Q: The target is the bacterial large ribosomal subunit protein bL17: MRHKHGYRKLNRTSSHRKALLKNLAIAIINEERIETTLPKAKTLRSYVEKLVTKARVGDFNAHRAIFQYLQDKEATKKLLNEIAPKFVGVNGGYTRVIKTRLRRGDASQMAFIEFVK

The starting nanobody, numbered sequentially along its chain, is: QVQLQESGGGLVQAGGSLRLSCAASGTLSEFAAVGWYRQAPGKERELVAGIFIDDIEYYADSVKSRFTISRDNAKNTVYLQMNSLKPEDTAVYYCAALRPGDSGRVYWGQGTQVTVSS

Folding the sequences together gives this model.
Amino acid sequence: MRHKHGYRKLNRTSSHRKALLKNLAIAIINEERIETTLPKAKTLRSYVEKLVTKARVGDFNAHRAIFQYLQDKEATKKLLNEIAPKFVGVNGGYTRVIKTRLRRGDASQMAFIEFVK
Amino acid sequence: QVQLQESGGGLVQAGGSLRLSCAASGTLSEFAAVGWYRQAPGKERELVAGIFIDDIEYYADSVKSRFTISRDNAKNTVYLQMNSLKPEDTAVYYCAALRPGDSGRVYWGQGTQVTVSS
């Protein structure tokens, strides 16, 4: 069965979006709270929560896969050793998104994304 | 094929120390990850400590600050220094290595028993 074009993302470069999400994921892992636009925060939440779930698996393959996503040694180390252990026994809901302000210039809705623990 | 041989297990009183060694028949520096799992009776095998992605160290939360992993590439050996041992650390400890590549195959040693008495 052929897929309809409606399933495709908004059609900018997949590599560009991956790099953006990766950089934002590294930032929230390092800072544990960041401010970005609301759409980016919502997209980032899904991405980061998948990484936390994988980090909680606790085996070599899961750890390798996290590094393949992040490509950053220090962020990987912090996710595995500091962040993910706080969520033992918790299935999902590792982050929250909180609207903050409108950005000057373009009036974009800003939001915090942060780990709940 | 890779062969892993553990040594250094035994019986020790709580608060004591043991050092586990794992000798590899291949070149340890070529593995994507090397380290130690353990399996206590009635429990699932869990990763205790590992070195992966060159030199990223991982420790399970239950062993942080008490256990130290290291490796000597010249001797093809990985070590687990276990200090301040607790009865909860009683388990069979397995040396493990992950080959590079997409297969995700983990090679296992036969295991060494560590028993911590109270």
């Amino acid at each position: 069965m052929r897929h309809k074009h409606g399933y495709r993302k908004l059609n900018r470069t997949s590599s560009h979006r991956k790099a953006l999400l990766k950089n934002l994921a590294i930032a929230i892992i390092n800072e544990e709270r960041i401010e970005t636009t609301l759409p980016k925060a919502k997209t980032l939440r899904s991405y980061v929560e998948k990484l936390v779930t994988k980090a909680r698996v606790g085996d070599f393959n899961a750890h390798r896969a996290i590094f393949q996503y992040l490509q950053d040694k220090e962020a990987t180390k912090k996710l595995l050793n500091e962040i993910a252990p706080k969520f033992v026994g918790v299935n999902g809901g590792y982050t929250r998104v909180i609207k903050t302000r409108l950005r000057r210039g373009d009036a974009s809705q800003m939001a915090f994304i942060e780990f709940v623990k | 094929q890779v062969q892993l041989q553990e040594s250094g297990g035994g019986l020790v009183q709580a608060g004591g120390s043991l050092r586990l060694s794992c000798a590899a028949s291949g070149t340890l520096s070529e593995f994507a990850a090397v380290g130690w799992y353990r399996q206590a009776p009635g429990k699932e095998r869990e990763l205790v400590a590992g070195i992966f992605i060159d030199d990223i160290e991982y420790y399970a939360d239950s062993v942080k600050s008490r256990f130290t992993i290291s490796r000597d590439n010249a001797k093809n050996t990985v070590y687990l220094q276990m200090n301040s041992l607790k009865p909860e650390d009683t388990a069979v400890y397995y040396c493990a290595a992950l080959r590079p590549g997409d297969s995700g195959r983990v090679y296992w040693g036969q295991g060494t028993q560590v028993t911590v008495s109270s």

All structures and binding effects here are predicted by computer rather than measured in a laboratory.

The first step pairs F52N with I56F in CDR2, where F52 rests against the target's H63 and I56 against its K73 and K77. What happens?

A: The variant is expected to be a much weaker binder. It cannot be placed reliably on the target, so its contacts are unknown. Losing the ring at 52 or adding bulk at 56 could be responsible.

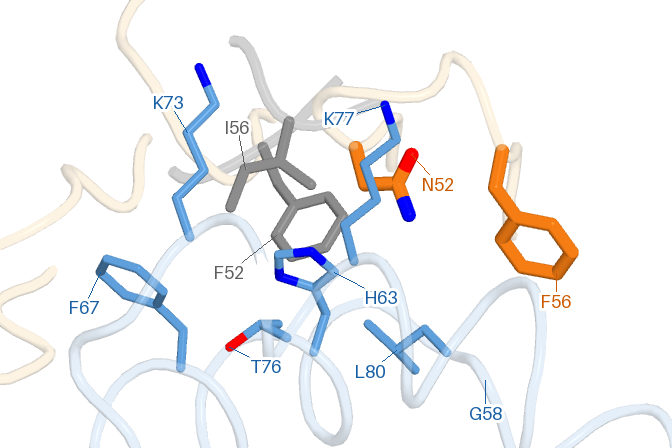
F52N and I56F near the target's H63, K73 and K77, with old side chains gray, new ones orange and target residues blue. Each close-up shows one of several predicted models, with close polar atoms joined by dashes; a bond that most other predictions lack is treated as absent in the text.

Q: What about V34A and G35L, at CDR1 positions that only graze the target's F60?

A: Predicted binding is far weaker, again with no dependable pose. Position 34 usually points into a nanobody's core, so alanine may loosen the fold, while leucine at 35 may crowd the target's F60.

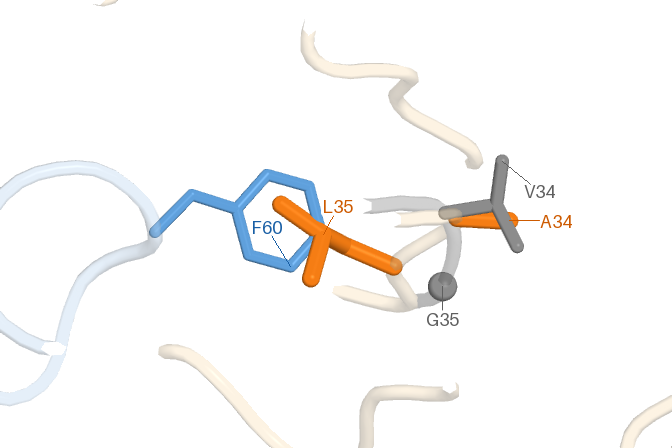
V34A and G35L near the target's F60, with the variant laid onto the earlier pose.

Q: Y58 in CDR2 lies against the target's H63 and L80, and the backbone of G104 in CDR3 hydrogen-bonds to its N61. How do Y58N and G104H fare?

A: A much weaker binder is expected, and its placement is uncertain. Asparagine offers less surface than tyrosine, and histidine may restrict a loop shape that glycine allows.

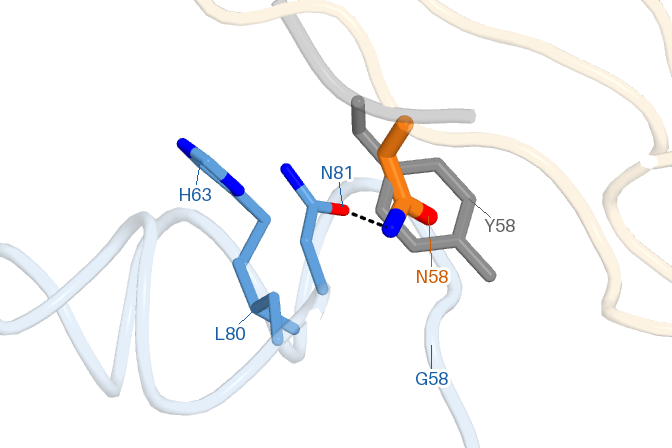
Y58N near the target's G58, H63, L80 and N81.

Q: Next come F52H and Y58L. Both original rings touch the target's H63, and Y58 also meets its L80.

A: This is expected to be a weaker binder. H52 touches the target's F60 and hydrogen-bonds to its H63, but L58 keeps only L80, and the binder's D55 loses a salt bridge to the target's K73. The new contacts apparently do not replace what the original rings provide.

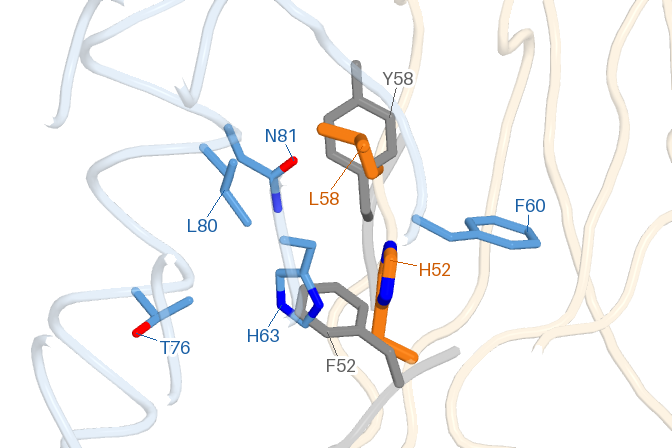
F52H and Y58L near the target's F60, H63 and L80.

Q: A32 in CDR1 has no lasting target contact, and R99 in CDR3 just brushes the target's R64. What do A32D and R99P do?

A: They are expected to give a stronger binder, which becomes the baseline. D32 forms a salt bridge with the target's R64, and the backbone of P99 hydrogen-bonds to the same arginine. Adding a negative charge and removing a positive one plausibly suits this spot, though neither mutation can be credited alone. The D55 salt bridge disappears here too, so it seems dispensable.

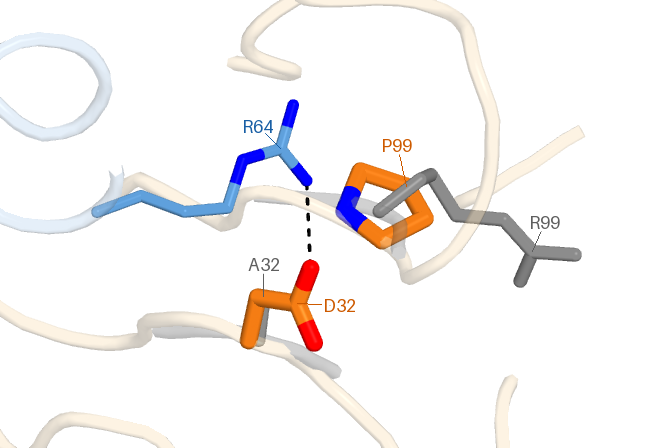
A32D and R99P beside the target's R64.

Q: And G35D, D55T and Y58S? G35 skims the target's F60, D55 now has no consistent partner, and Y58 covers the target's H63 and L80.

A: The prediction is a far weaker binder with no trustworthy pose. A charge beside the target's oily F60 and the loss of the ring at 58 are both plausible causes.

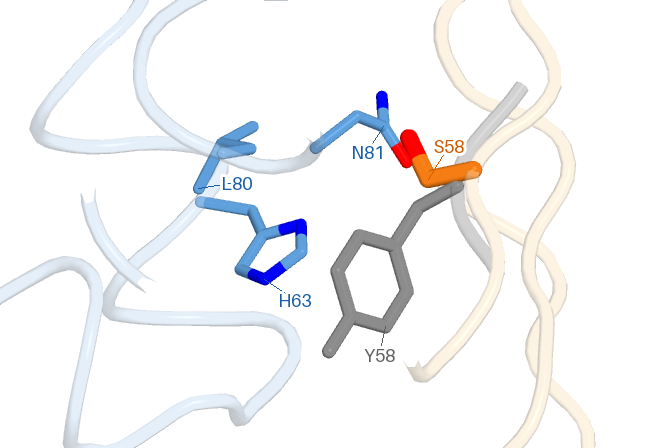
Y58S near the target's H63, L80 and N81, with the variant laid onto the earlier pose.

Q: Suppose G35D, beside the target's F60, comes with I56L. I56 now touches the target's F67, K73, T76 and K77.

A: Much weaker binding is expected, and the pose stays unresolved. Every variant with a side chain at 35 has lost its pose, hinting that only glycine fits, although each carries other mutations.

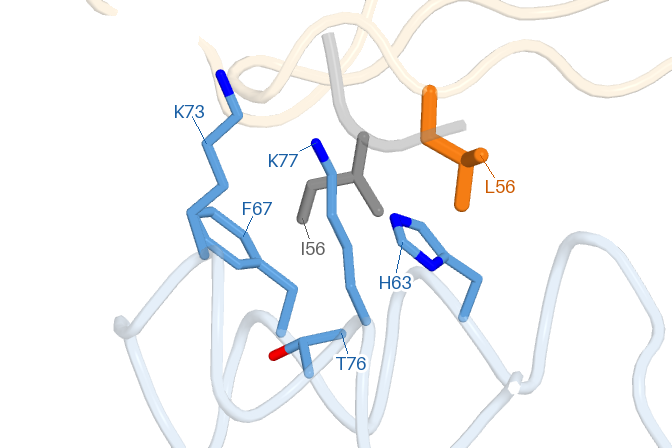
I56L near the target's F67, K73, T76 and K77.

Q: D32 holds the salt bridge to the target's R64, and I56 spans its F67, K73, T76 and K77. What follows from D32W and I56Y?

A: The result is expected to be a weaker binder. W32 leans on the target's R64 and Q68 but cannot pair charges, and P99 loses its hydrogen bond. Y56 gains a hydrogen bond to the target's N81 while leaving F67 and T76. The weakened hold on the arginine may outweigh those gains.

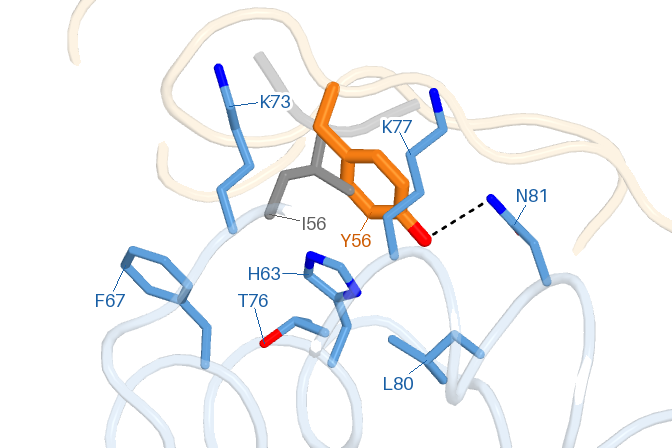
I56Y near the target's H63, K73, K77 and N81.

Q: How about Y58T, L98Q and G101K? Y58 meets the target's H63 and L80, L98 in CDR3 sits against its F60 and R64, and G101 grazes that arginine.

A: Together they are expected to make a much weaker binder. T58 and Q98 hydrogen-bond to the target's N81 and N61 respectively, while K101 finds no stable partner. Polar bonds seem a poor exchange for nonpolar packing, since these groups could bond with water just as well.

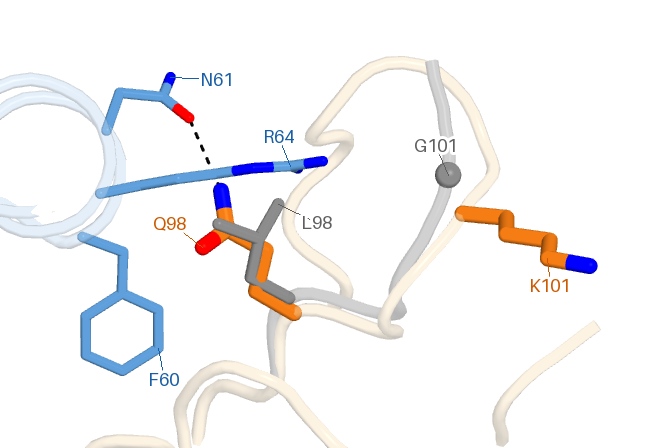
L98Q and G101K near the target's F60, N61 and R64.

Q: What if L98E alone replaces the leucine lying against the target's F60 and R64?

A: Expect a far weaker binder. E98 makes a salt bridge with the target's R64 but gives up F60, and the backbone hydrogen bonds from the binder's P99 and G104 vanish. Leucine probably shields the target's ring and helps position CDR3, which a charge pair cannot make up for.

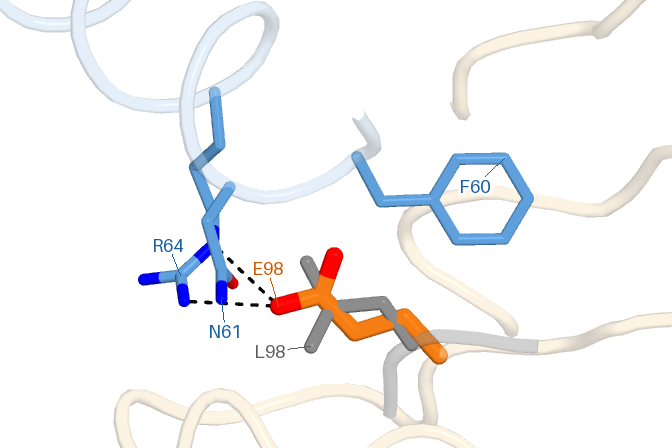
L98E near the target's F60, N61 and R64.

Q: A33 in CDR1 touches only the target's F60. What does A33I do?

A: It is expected to be a stronger binder and takes over as the baseline. I33 reaches the target's F60, H63 and R64, probably filling space that alanine leaves empty. Some CDR2 contacts shift, but the gain traces to this single mutation.

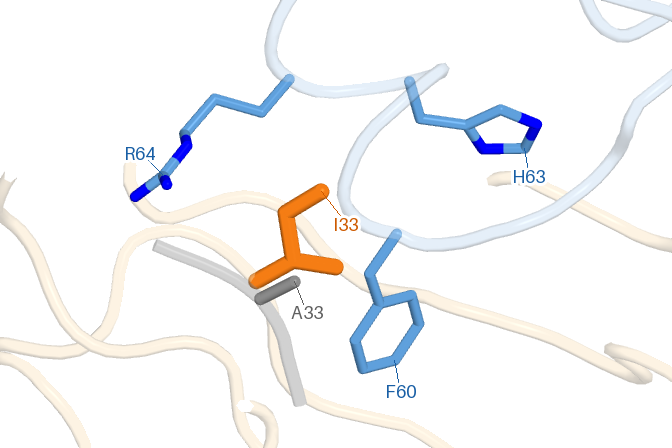
A33I beside the target's F60, H63 and R64.

Q: Now take I56L with P100G. I56 contacts the target's F67, K73, T76 and K77, while P100 only skims its R64.

A: Predicted binding becomes much weaker. L56 loses the target's F67, G100 remains marginal, and the binder's I33 and L47 shed contacts. Leucine's different branching may fit poorly, or glycine may leave CDR3 too flexible.

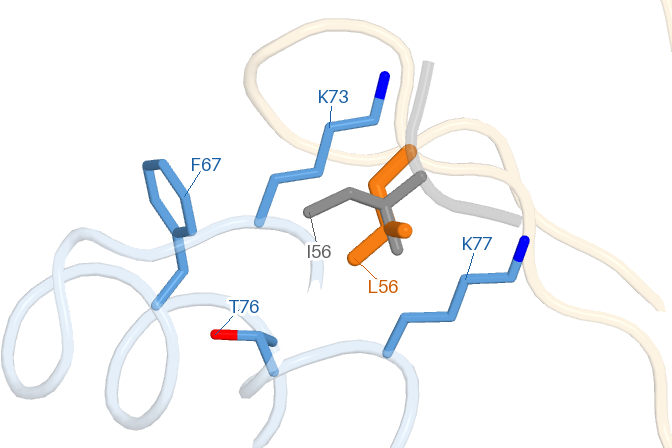
I56L near the target's F67, K73, T76 and K77.

Q: D54 in CDR2 rests against the target's F67 and K73. How does D54V compare?

A: It is expected to be a much weaker binder. V54 keeps both neighbors and adds a backbone hydrogen bond to the target's K73, so the contacts do not explain the drop. Aspartate may support the loop's turn or complement the nearby lysine's charge.

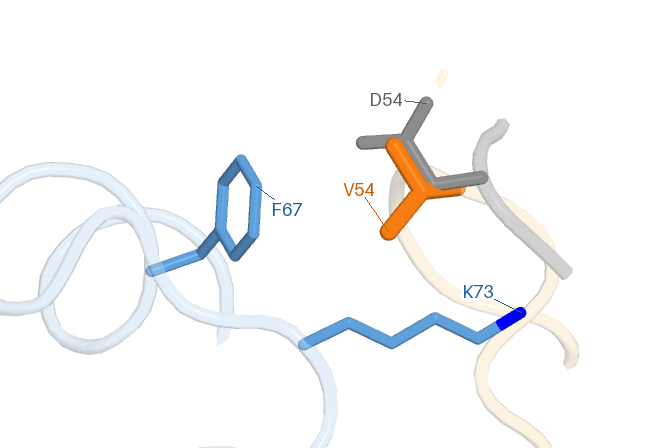
D54V beside the target's F67 and K73.

Q: What about F52G, E57Q and Y58N? Both rings touch the target's H63 and L80, and the E57 backbone hydrogen-bonds to its N81.

A: This combination is expected to be a far weaker binder. Q57 preserves the backbone bond, and N58 keeps the target's L80 and bonds to its G58 backbone. However, G52 hardly reaches the target's H63, and N58 leaves it. Removing both rings probably hollows out this patch.

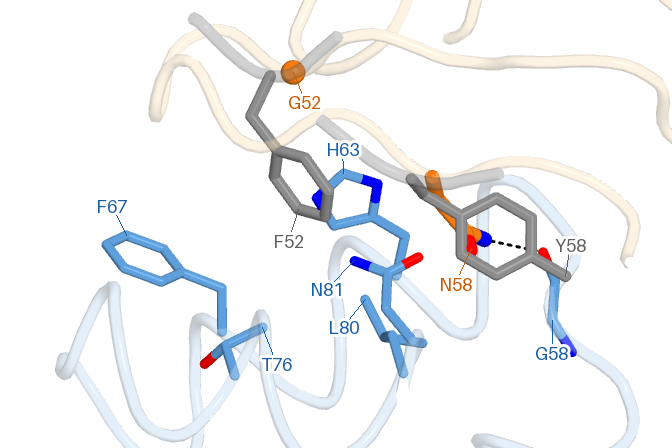
F52G and Y58N near the target's G58, H63 and L80.

Q: Consider I56V, Y58F and P100R. I56 touches the target's F67, K73, T76 and K77, Y58 its H63 and L80, and P100 only the fringe of its R64.

A: A stronger binder is expected, and it becomes the baseline. F58 keeps the target's H63 and L80 and adds F60, V56 retains just the two lysines, and R100 stays peripheral. A ring without the hydroxyl may suit this nonpolar patch, but the three mutations' contributions cannot be separated.

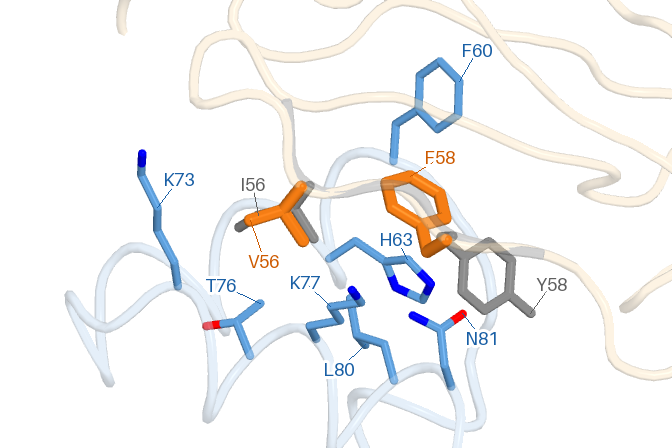
I56V and Y58F near the target's F60, H63, K73, K77 and L80.

Q: V56 sits against the target's K73 and K77, and the P99 backbone bonds to its R64. What comes of V56Y and P99V?

A: The variant is expected to be a much weaker binder. Y56 adds the target's F67 and T76, and V99 keeps the backbone bond, but the binder's L47 and D54 lose contacts. Tyrosine may displace its neighbors, or CDR3 may miss proline's rigidity.

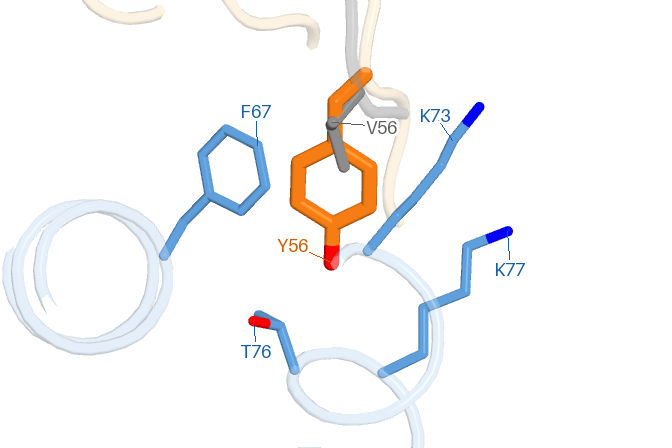
V56Y near the target's F67, K73, T76 and K77, with the old binder laid onto the new pose.

Q: D102 in CDR3 has no regular contact with the target. Does D102L matter?

A: Predicted binding is essentially unchanged, so the baseline stays. L102 only brushes the target's R64, though the binder's S103 gains a backbone hydrogen bond to it. This side chain probably faces mostly solvent.

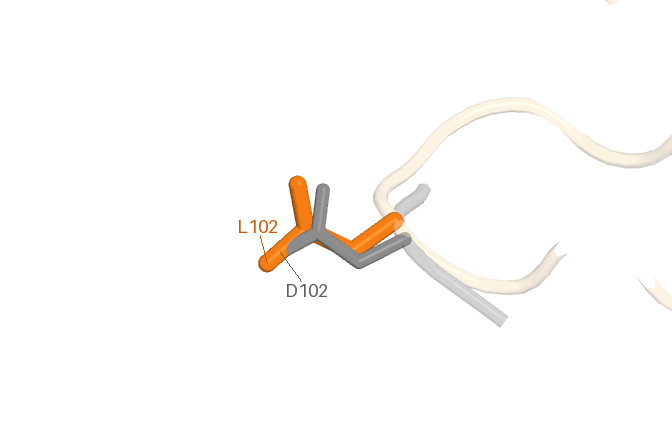
D102L, with no target residue close enough to be drawn.

Q: Which design comes out best overall?

A: The one carrying A32D, A33I, I56V, Y58F, R99P and P100R. It has a confidently modelled interface and is expected to be a much stronger binder than the starting nanobody.

Its sequence is: QVQLQESGGGLVQAGGSLRLSCAASGTLSEFDIVGWYRQAPGKERELVAGIFIDDVEFYADSVKSRFTISRDNAKNTVYLQMNSLKPEDTAVYYCAALPRGDSGRVYWGQGTQVTVSS

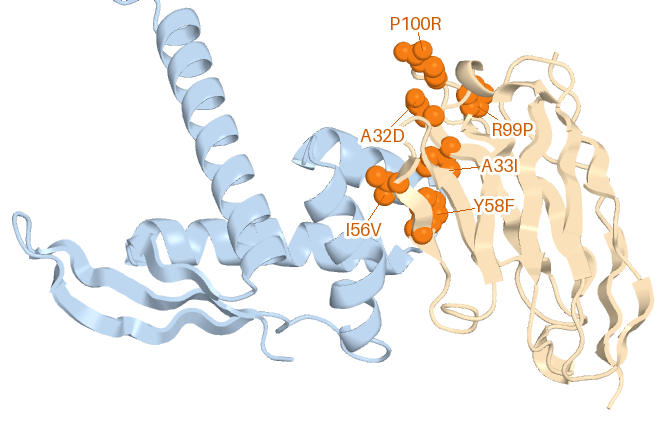
The whole final complex, with the target pale blue, the binder pale orange and side chains that differ from the start as orange spheres.

Q: So what does this target want from a binder?

A: The predictions favor nonpolar cover for the target's helical F60, H63 and L80. On the binder, that means isoleucine at 33, leucine at 98 and aromatic rings at 52 and 58, supported by the framework's Y37 and L47. The target's R64 suits an aspartate at binder position 32, along with CDR3 backbone hydrogen bonds from P99 and G101. Further backbone bonds tie the binder's G104 to the target's N61, and its E57 and Y59 to the target's N81.

Near the target's K73, the predictions favor keeping the binder's D54 and a compact valine or isoleucine at 56. They disfavor charge at 98 and valine at 54. With less certainty, because those mutations come in combinations, they also disfavor any side chain at 35, leucine or rings at 56, and small or polar replacements at 52 and 58. An extra hydrogen bond or salt bridge does not appear worth the loss of nonpolar packing.